The target is a zinc ribbon domain-containing protein from Actinomycetota, and the sequence used here may be just one domain of it: MSHASASDLQERRDALARELAELQWDLGGLAYEMAIRDHFRLDVLMRQAGRLQEIDARLGEIEHLLRLETTGAAGACPQCGTLYARGALYCSHCAFQLVAVHAVNGSTTA

The site is mostly helical, mixing greasy side chains with polar and acidic ones. A minibinder of 77 residues lays its strands against it, starting from this sequence: SEYEYVIEVPLRRGPLRLKIRRIRETRRGRIVKITMEFDGRRVVHYLIIVNGVAYLFINVSEEEAERAAREIEEAFQ

Here is the predicted structure of the unmutated complex.
């Protein structure tokens, strides 16, 4: 069952990656058309940028879930509640430090 | 005046930057540089527009694009 779940996540990841690439192509196409007409619609460009951000965020979430499926969750970030994988030093969402690193030799960090 | 539009989109793997700059405007046309950078990739297009006809140049230097524009403009004399 977890095997099928990981396969589903991988398929969704691949679809989002393709969609992100398409949105980048479309952004380039919009810039091209605007340059030909010498008329720039910043609102159109910013709307496409927002779609890129949305898809990129979803791709990041799927990739995070895939890591959890393969390594197991170690806990939830105290700052944002995002689950983190075993061995993670920082939260993938907010960069909160999850594990304190203690250096004993020399008693200093450099 | 000079026209430069810079769109920077913060993404998880780094910013996507779209830059659109008019390099030259002449009585017969214009040259527009379009640069997109994302995830370690950079694409630079030069668009040369003369008499309503657009010519796309990829992976050329700015000097090469300007030279091409002059040649195209001469062809329309």
């Amino acid at each position: 069952m977890s095997h099928a779940s990981a396969s589903d996540l991988q398929e969704r990841r691949d679809a989002l990656a393709r969609e992100l690439a398409e949105l980048q192509w479309d952004l380039g196409g919009l810039a091209y058309e605007m340059a030909i007409r010498d008329h720039f619609r910043l609102d159109v460009l910013m709307r496409q940028a927002g779609r890129l951000q949305e898809i990129d965020a979803r791709l990041g979430e799927i990739e995070h879930l895939l890591r959890l499926e393969t390594t197991g969750a170690a806990g939830a970030c105290p700052q944002c509640g995002t689950l983190y994988a075993r061995g993670a030093l920082y939260c993938s969402h907010c960069a909160f430090q999850l594990v304190a690193v203690h250096a004993v030799n020399g008693s200093t960090t450099a | 005046s000079e026209y430069e539009y810079v769109i920077e989109v913060p993404l998880r793997r780094g910013p996507l930057r779209l830059k659109i700059r008019r390099i030259r405007e002449t009585r017969r046309g214009r040259i527009v540089k379009i640069t997109m950078e994302f995830d370690g990739r950079r694409v630079v297009h030069y668009l040369i527009i003369v008499n309503g006809v657009a010519y796309l140049f990829i992976n050329v230097s700015e000097e090469e694009a300007e030279r091409a524009a002059r040649e195209i403009e001469e062809a329309f004399q």

Every structure and outcome below is computed, and nothing has been measured. Each design is compared with the parent sequence, meaning the best one so far.

With V9D/R12V/R22N/I49L, predicted affinity stands far below that of the parent sequence, and no reliable pose emerges. Binder V9 rested on target A49 and Q53, R12 hydrogen-bonded to target D56 through its backbone, and R22 formed a salt bridge with target D38. Adding one negative charge and removing two positive ones probably suits this acidic neighbourhood poorly.

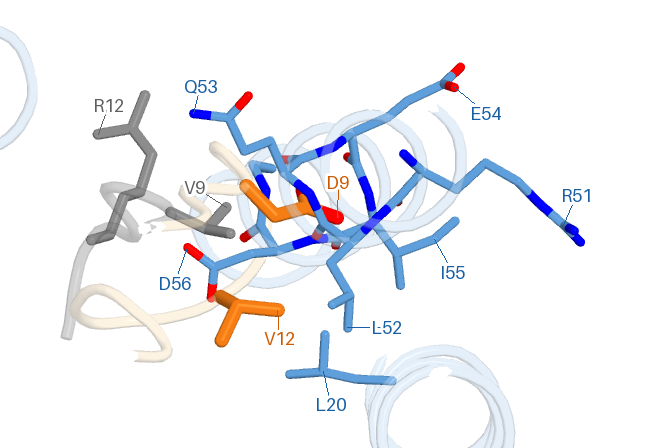
R12V and V9D on the parent's pose near target Q53 and D56, with old side chains gray, new ones orange and target residues blue. Here and below, any dashes link polar atoms that lie close in one sampled model; only those that persist from model to model count as bonds in the text.

For R30Q/L47Q, the prediction is a steep decline. Binder R30 hydrogen-bonded to the backbone of target A35 and I36 while lying against D38, and binder L47 packed on target Y32. Glutamine lacks both arginine's charge and leucine's greasiness, so either replacement could be responsible.

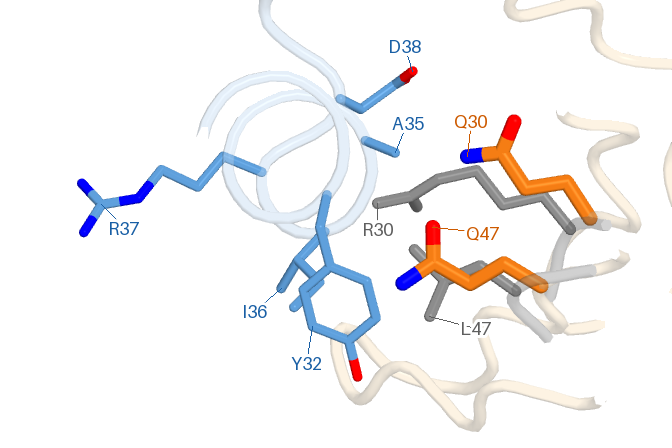
R30Q and L47Q on the parent's pose, with target Y32, A35, I36 and D38.

Under R30K/V32G, the modelled interaction is strongly disfavoured. Lysine keeps the charge but lacks arginine's broad fan of hydrogen-bond donors. Glycine removes the binder side chain that covered target A35 and may also weaken the strand.

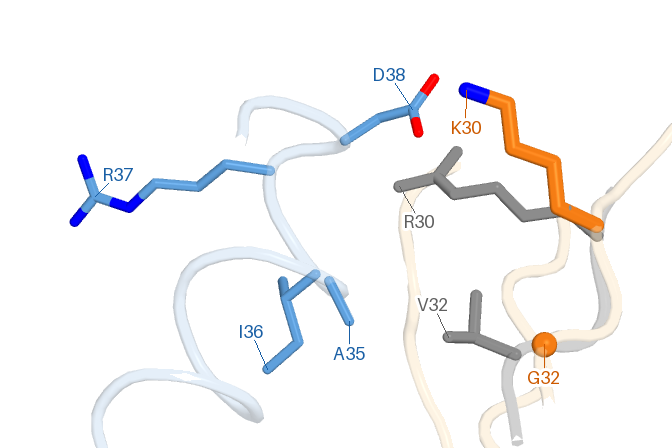
R30K and V32G on the parent's pose, beside target A35 to D38.

The R12H/L16V/R22K/R30E variant's predicted engagement fades sharply. Three interface arginines go at once, and the binder leucine on target Q24 is shortened. Glutamate at binder position 30 would face target D38, a plausible source of repulsion.

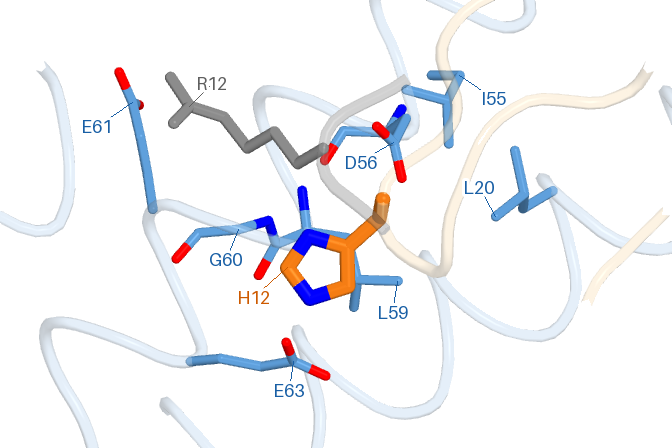
R12H on the parent's pose, near target D56, G60 and E63.

With R30K/F38Y/L47A/L56Y present, the binder's hold is expected to loosen greatly. Besides losing R30, the binder changes both leucines that packed on target Y32, making one smaller and the other bulkier. Binder F38 only grazed target Q24, so its replacement is a less obvious suspect.

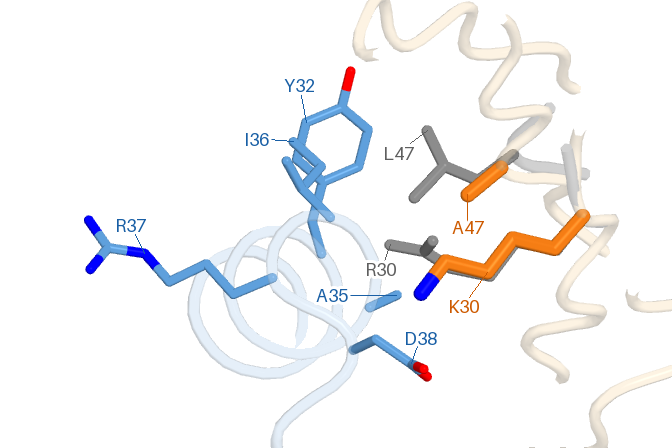
R30K and L47A on the parent's pose, with target Y32, A35, I36 and D38.

As a result of I34G/A54I, computed affinity decreases steeply. Binder I34 only brushed target A31, Y32 and A35, but glycine there may destabilize the sheet. Isoleucine could also be too large for the spot where binder A54 met target I36.

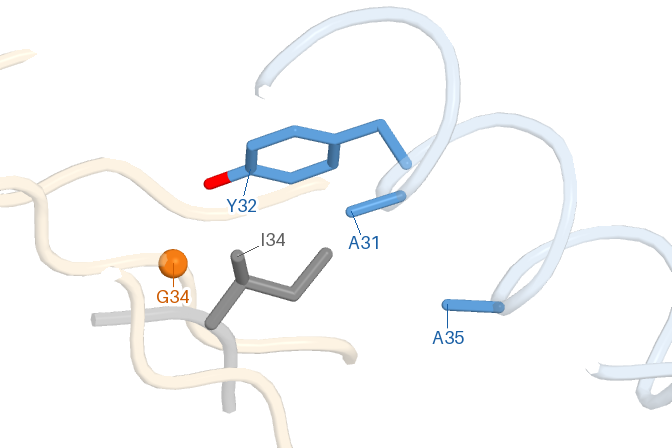
I34G beside target A31, Y32 and A35.

After I23V/A54P, predicted affinity stands above the parent's, and this becomes the new parent sequence. Binder P54 packs on target I36 just as alanine did, while position 23 has no lasting target contact in either form. The contacts do not explain the gain, though compact, rigid proline may help set the local backbone.

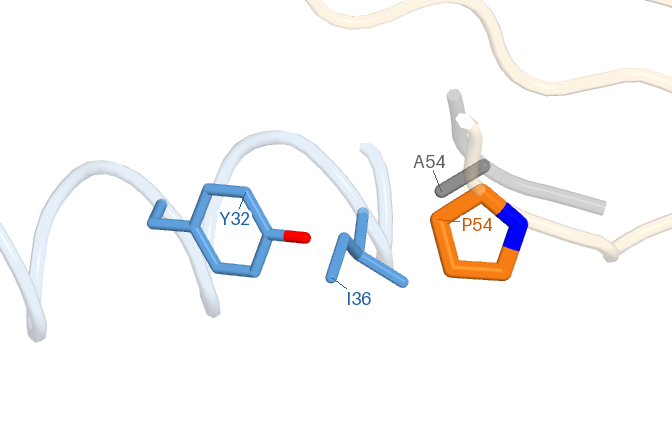
A54P with target Y32 and I36.

For L16Y/F38K, the prediction is essentially no change, so the parent stays. Tyrosine at binder position 16 rests on target L27, whereas leucine rested on Q24. Lysine at binder position 38 keeps phenylalanine's contact with target Q24, suggesting that an aromatic ring is dispensable there.

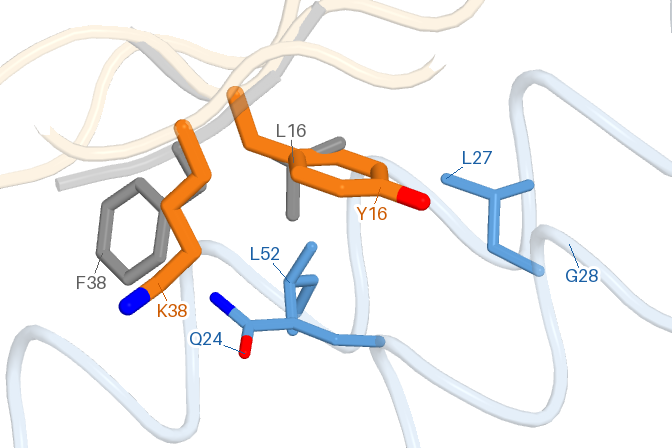
L16Y and F38K near target Q24 and L27.

Under L18H/R30A, binding is predicted to be heavily disfavoured, with no dependable pose. Binder L18 covered target L27 and A31, a nonpolar patch that probably suits histidine less well. Alanine, meanwhile, cannot reach the target backbone as R30 did.

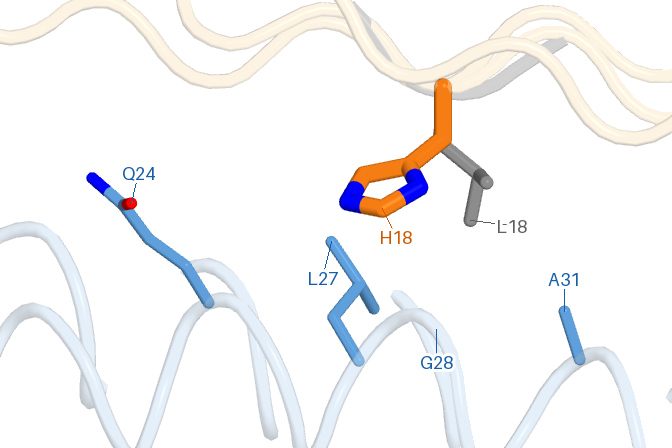
L18H beside target L27 and A31.

The I7V/L16D/L47F/I49M variant's modelled engagement falls away sharply. In the parent, these binder positions touch target L45, Q24, the Y32 and A35 pair, and I36, respectively. Aspartate puts a charge into a packing position and phenylalanine may crowd target Y32, but the effects cannot be separated.

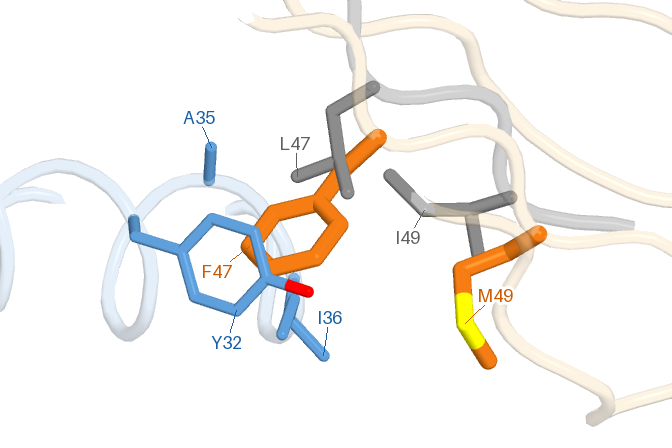
L47F and I49M on the parent's pose, with target Y32, A35 and I36.

With V9I/E25Q/F38Q/N51R in place, the hold is expected to tighten, and all four replacements carry forward. Binder I9 offers a little more nonpolar surface to the same target residues, A49 and Q53. Binder Q25 sheds a negative charge and now grazes target D38, Q38 eases away from target Q24, and R51 makes no regular contact. Fuller packing and friendlier charge are both possible explanations.

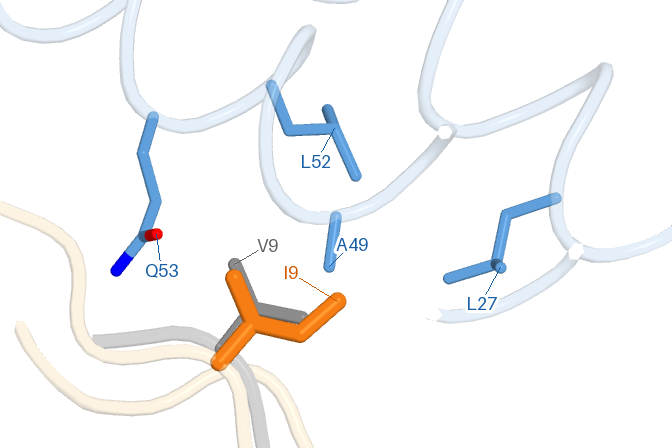
V9I among target A49, L52 and Q53.

As a result of T35V/L47V, predicted affinity increases, giving a new parent sequence. Binder V47 still packs on target Y32 and A35, while position 35 stays off the interface. Elsewhere, binder I7, L18 and R22 gain contacts with target L42, L45 and F40, respectively. Binder Y3 lets go of target D38 and F40, and Y5 of target L42. Valine favours strands, so the sheet may be settling slightly differently.

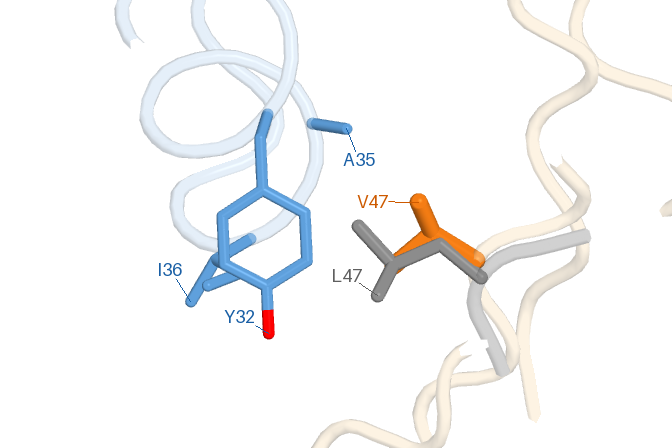
L47V against target Y32, A35 and I36.

After Y5R/I34P, computed affinity stands far below the parent's. Binder Y5 loses the ring that lay on target F40. Proline replaces the binder isoleucine on target A31 and, lacking a backbone NH, probably disrupts this strand.

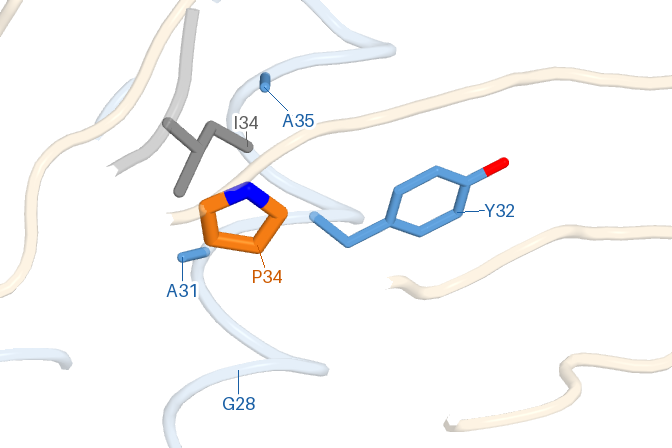
I34P near target A31, Y32 and A35.

For V44T/I49V, the prediction shows no real departure from the parent, which is retained. Binder position 44 remains clear of the target, and V49 skims target A35 and I36 as isoleucine did. The salt bridge from binder R30 to target D38 disappears without an evident net cost.

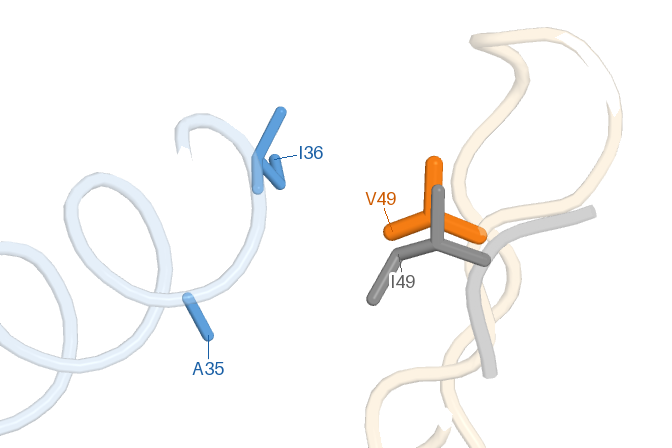
I49V beside target A35 and I36.

Under L11I/R13Q/L18K/I20W, the predicted interaction is strongly disfavoured. Glutamine would relieve the like-charge encounter between binder R13 and target R13, but lysine at binder position 18 brings a charge to target L27, A31 and L45, which probably costs more. The binder side chains on target Q53 and D56 (L11) and F40 (I20) also change shape.

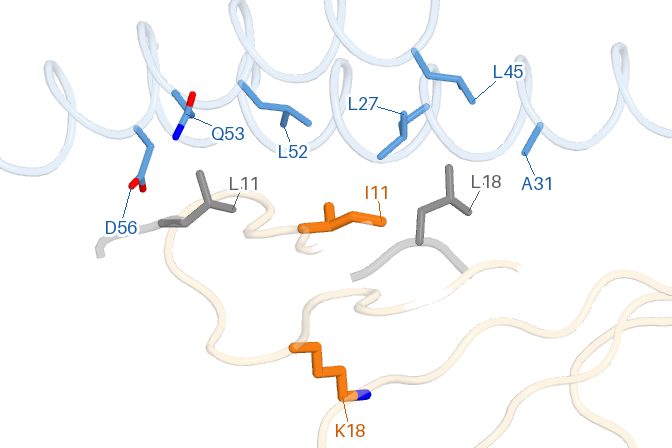
L18K and L11I on the parent's pose, with target L27, A31, L45, Q53 and D56.

The I9L/R22W variant's engagement is expected to fade drastically. Leucine branches differently from binder I9, which fitted against target A49, L52 and Q53. Tryptophan might still meet target F40, as binder R22 did, but cannot reproduce its salt bridge to target D38.

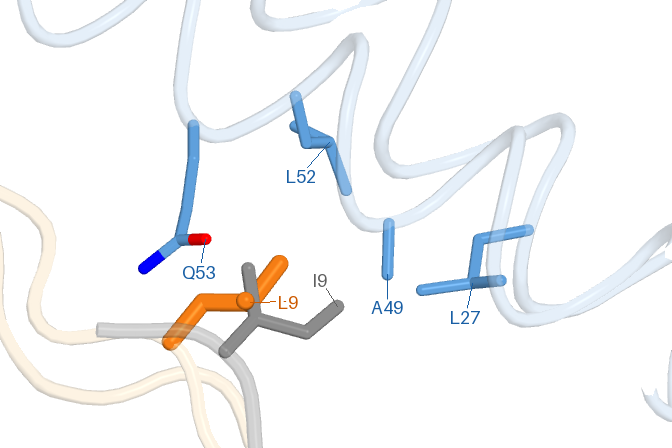
I9L among target A49, L52 and Q53.

With Y5L/R30L present, the modelled hold loosens severely, leaving no credible pose. Binder position 5 stays greasy but no longer offers a ring to target F40. Leucine at binder position 30 can neither hydrogen-bond to the target backbone through its side chain nor pair with target D38.

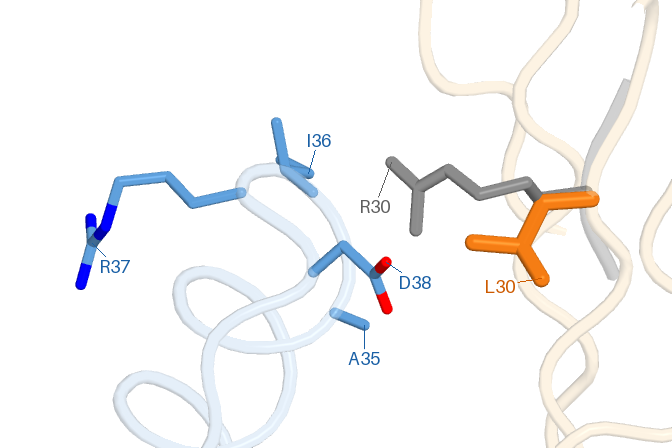
R30L on the parent's pose, beside target A35 to D38.

The best design overall combines V9I/I23V/E25Q/T35V/F38Q/L47V/N51R/A54P. It is predicted to bind far better than the start, with a confidently modelled interface: SEYEYVIEIPLRRGPLRLKIRRVRQTRRGRIVKIVMEQDGRRVVHYVIIVRGVPYLFINVSEEEAERAAREIEEAFQ

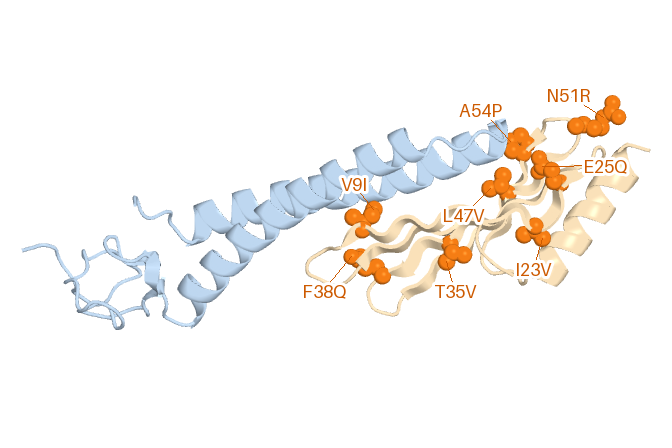
The final complex, with the target pale blue, the binder pale orange and side chains that differ from the start as orange spheres.

The predictions favour a sheet with nonpolar packing and arginines facing the target's acids. Binder R30 reaches the backbone of target A35 and I36, and every design that replaces it fares far worse, though always alongside other replacements. Binder R22 pairs with target D38, which also accepts a hydrogen bond from Q25, and binder R12 pairs with target D56 and E63.

For packing, the models favour an aromatic at binder position 5 on target F40, isoleucines at 7 and 9 along target L42 to Q53, and leucine at 18 over target L27, A31 and L45. Around target Y32, A35 and I36, they favour modest nonpolar side chains, namely binder V32, V47, P54 and L56. Binder positions 16, 38, 44 and 49 appear to allow some variation. The changes to avoid, as far as these combined replacements can show, are losing those arginines, putting polar or charged groups on the greasy patches, adding bulk near target Y32 and I36, and placing glycine or proline in the strand holding binder V32 and I34.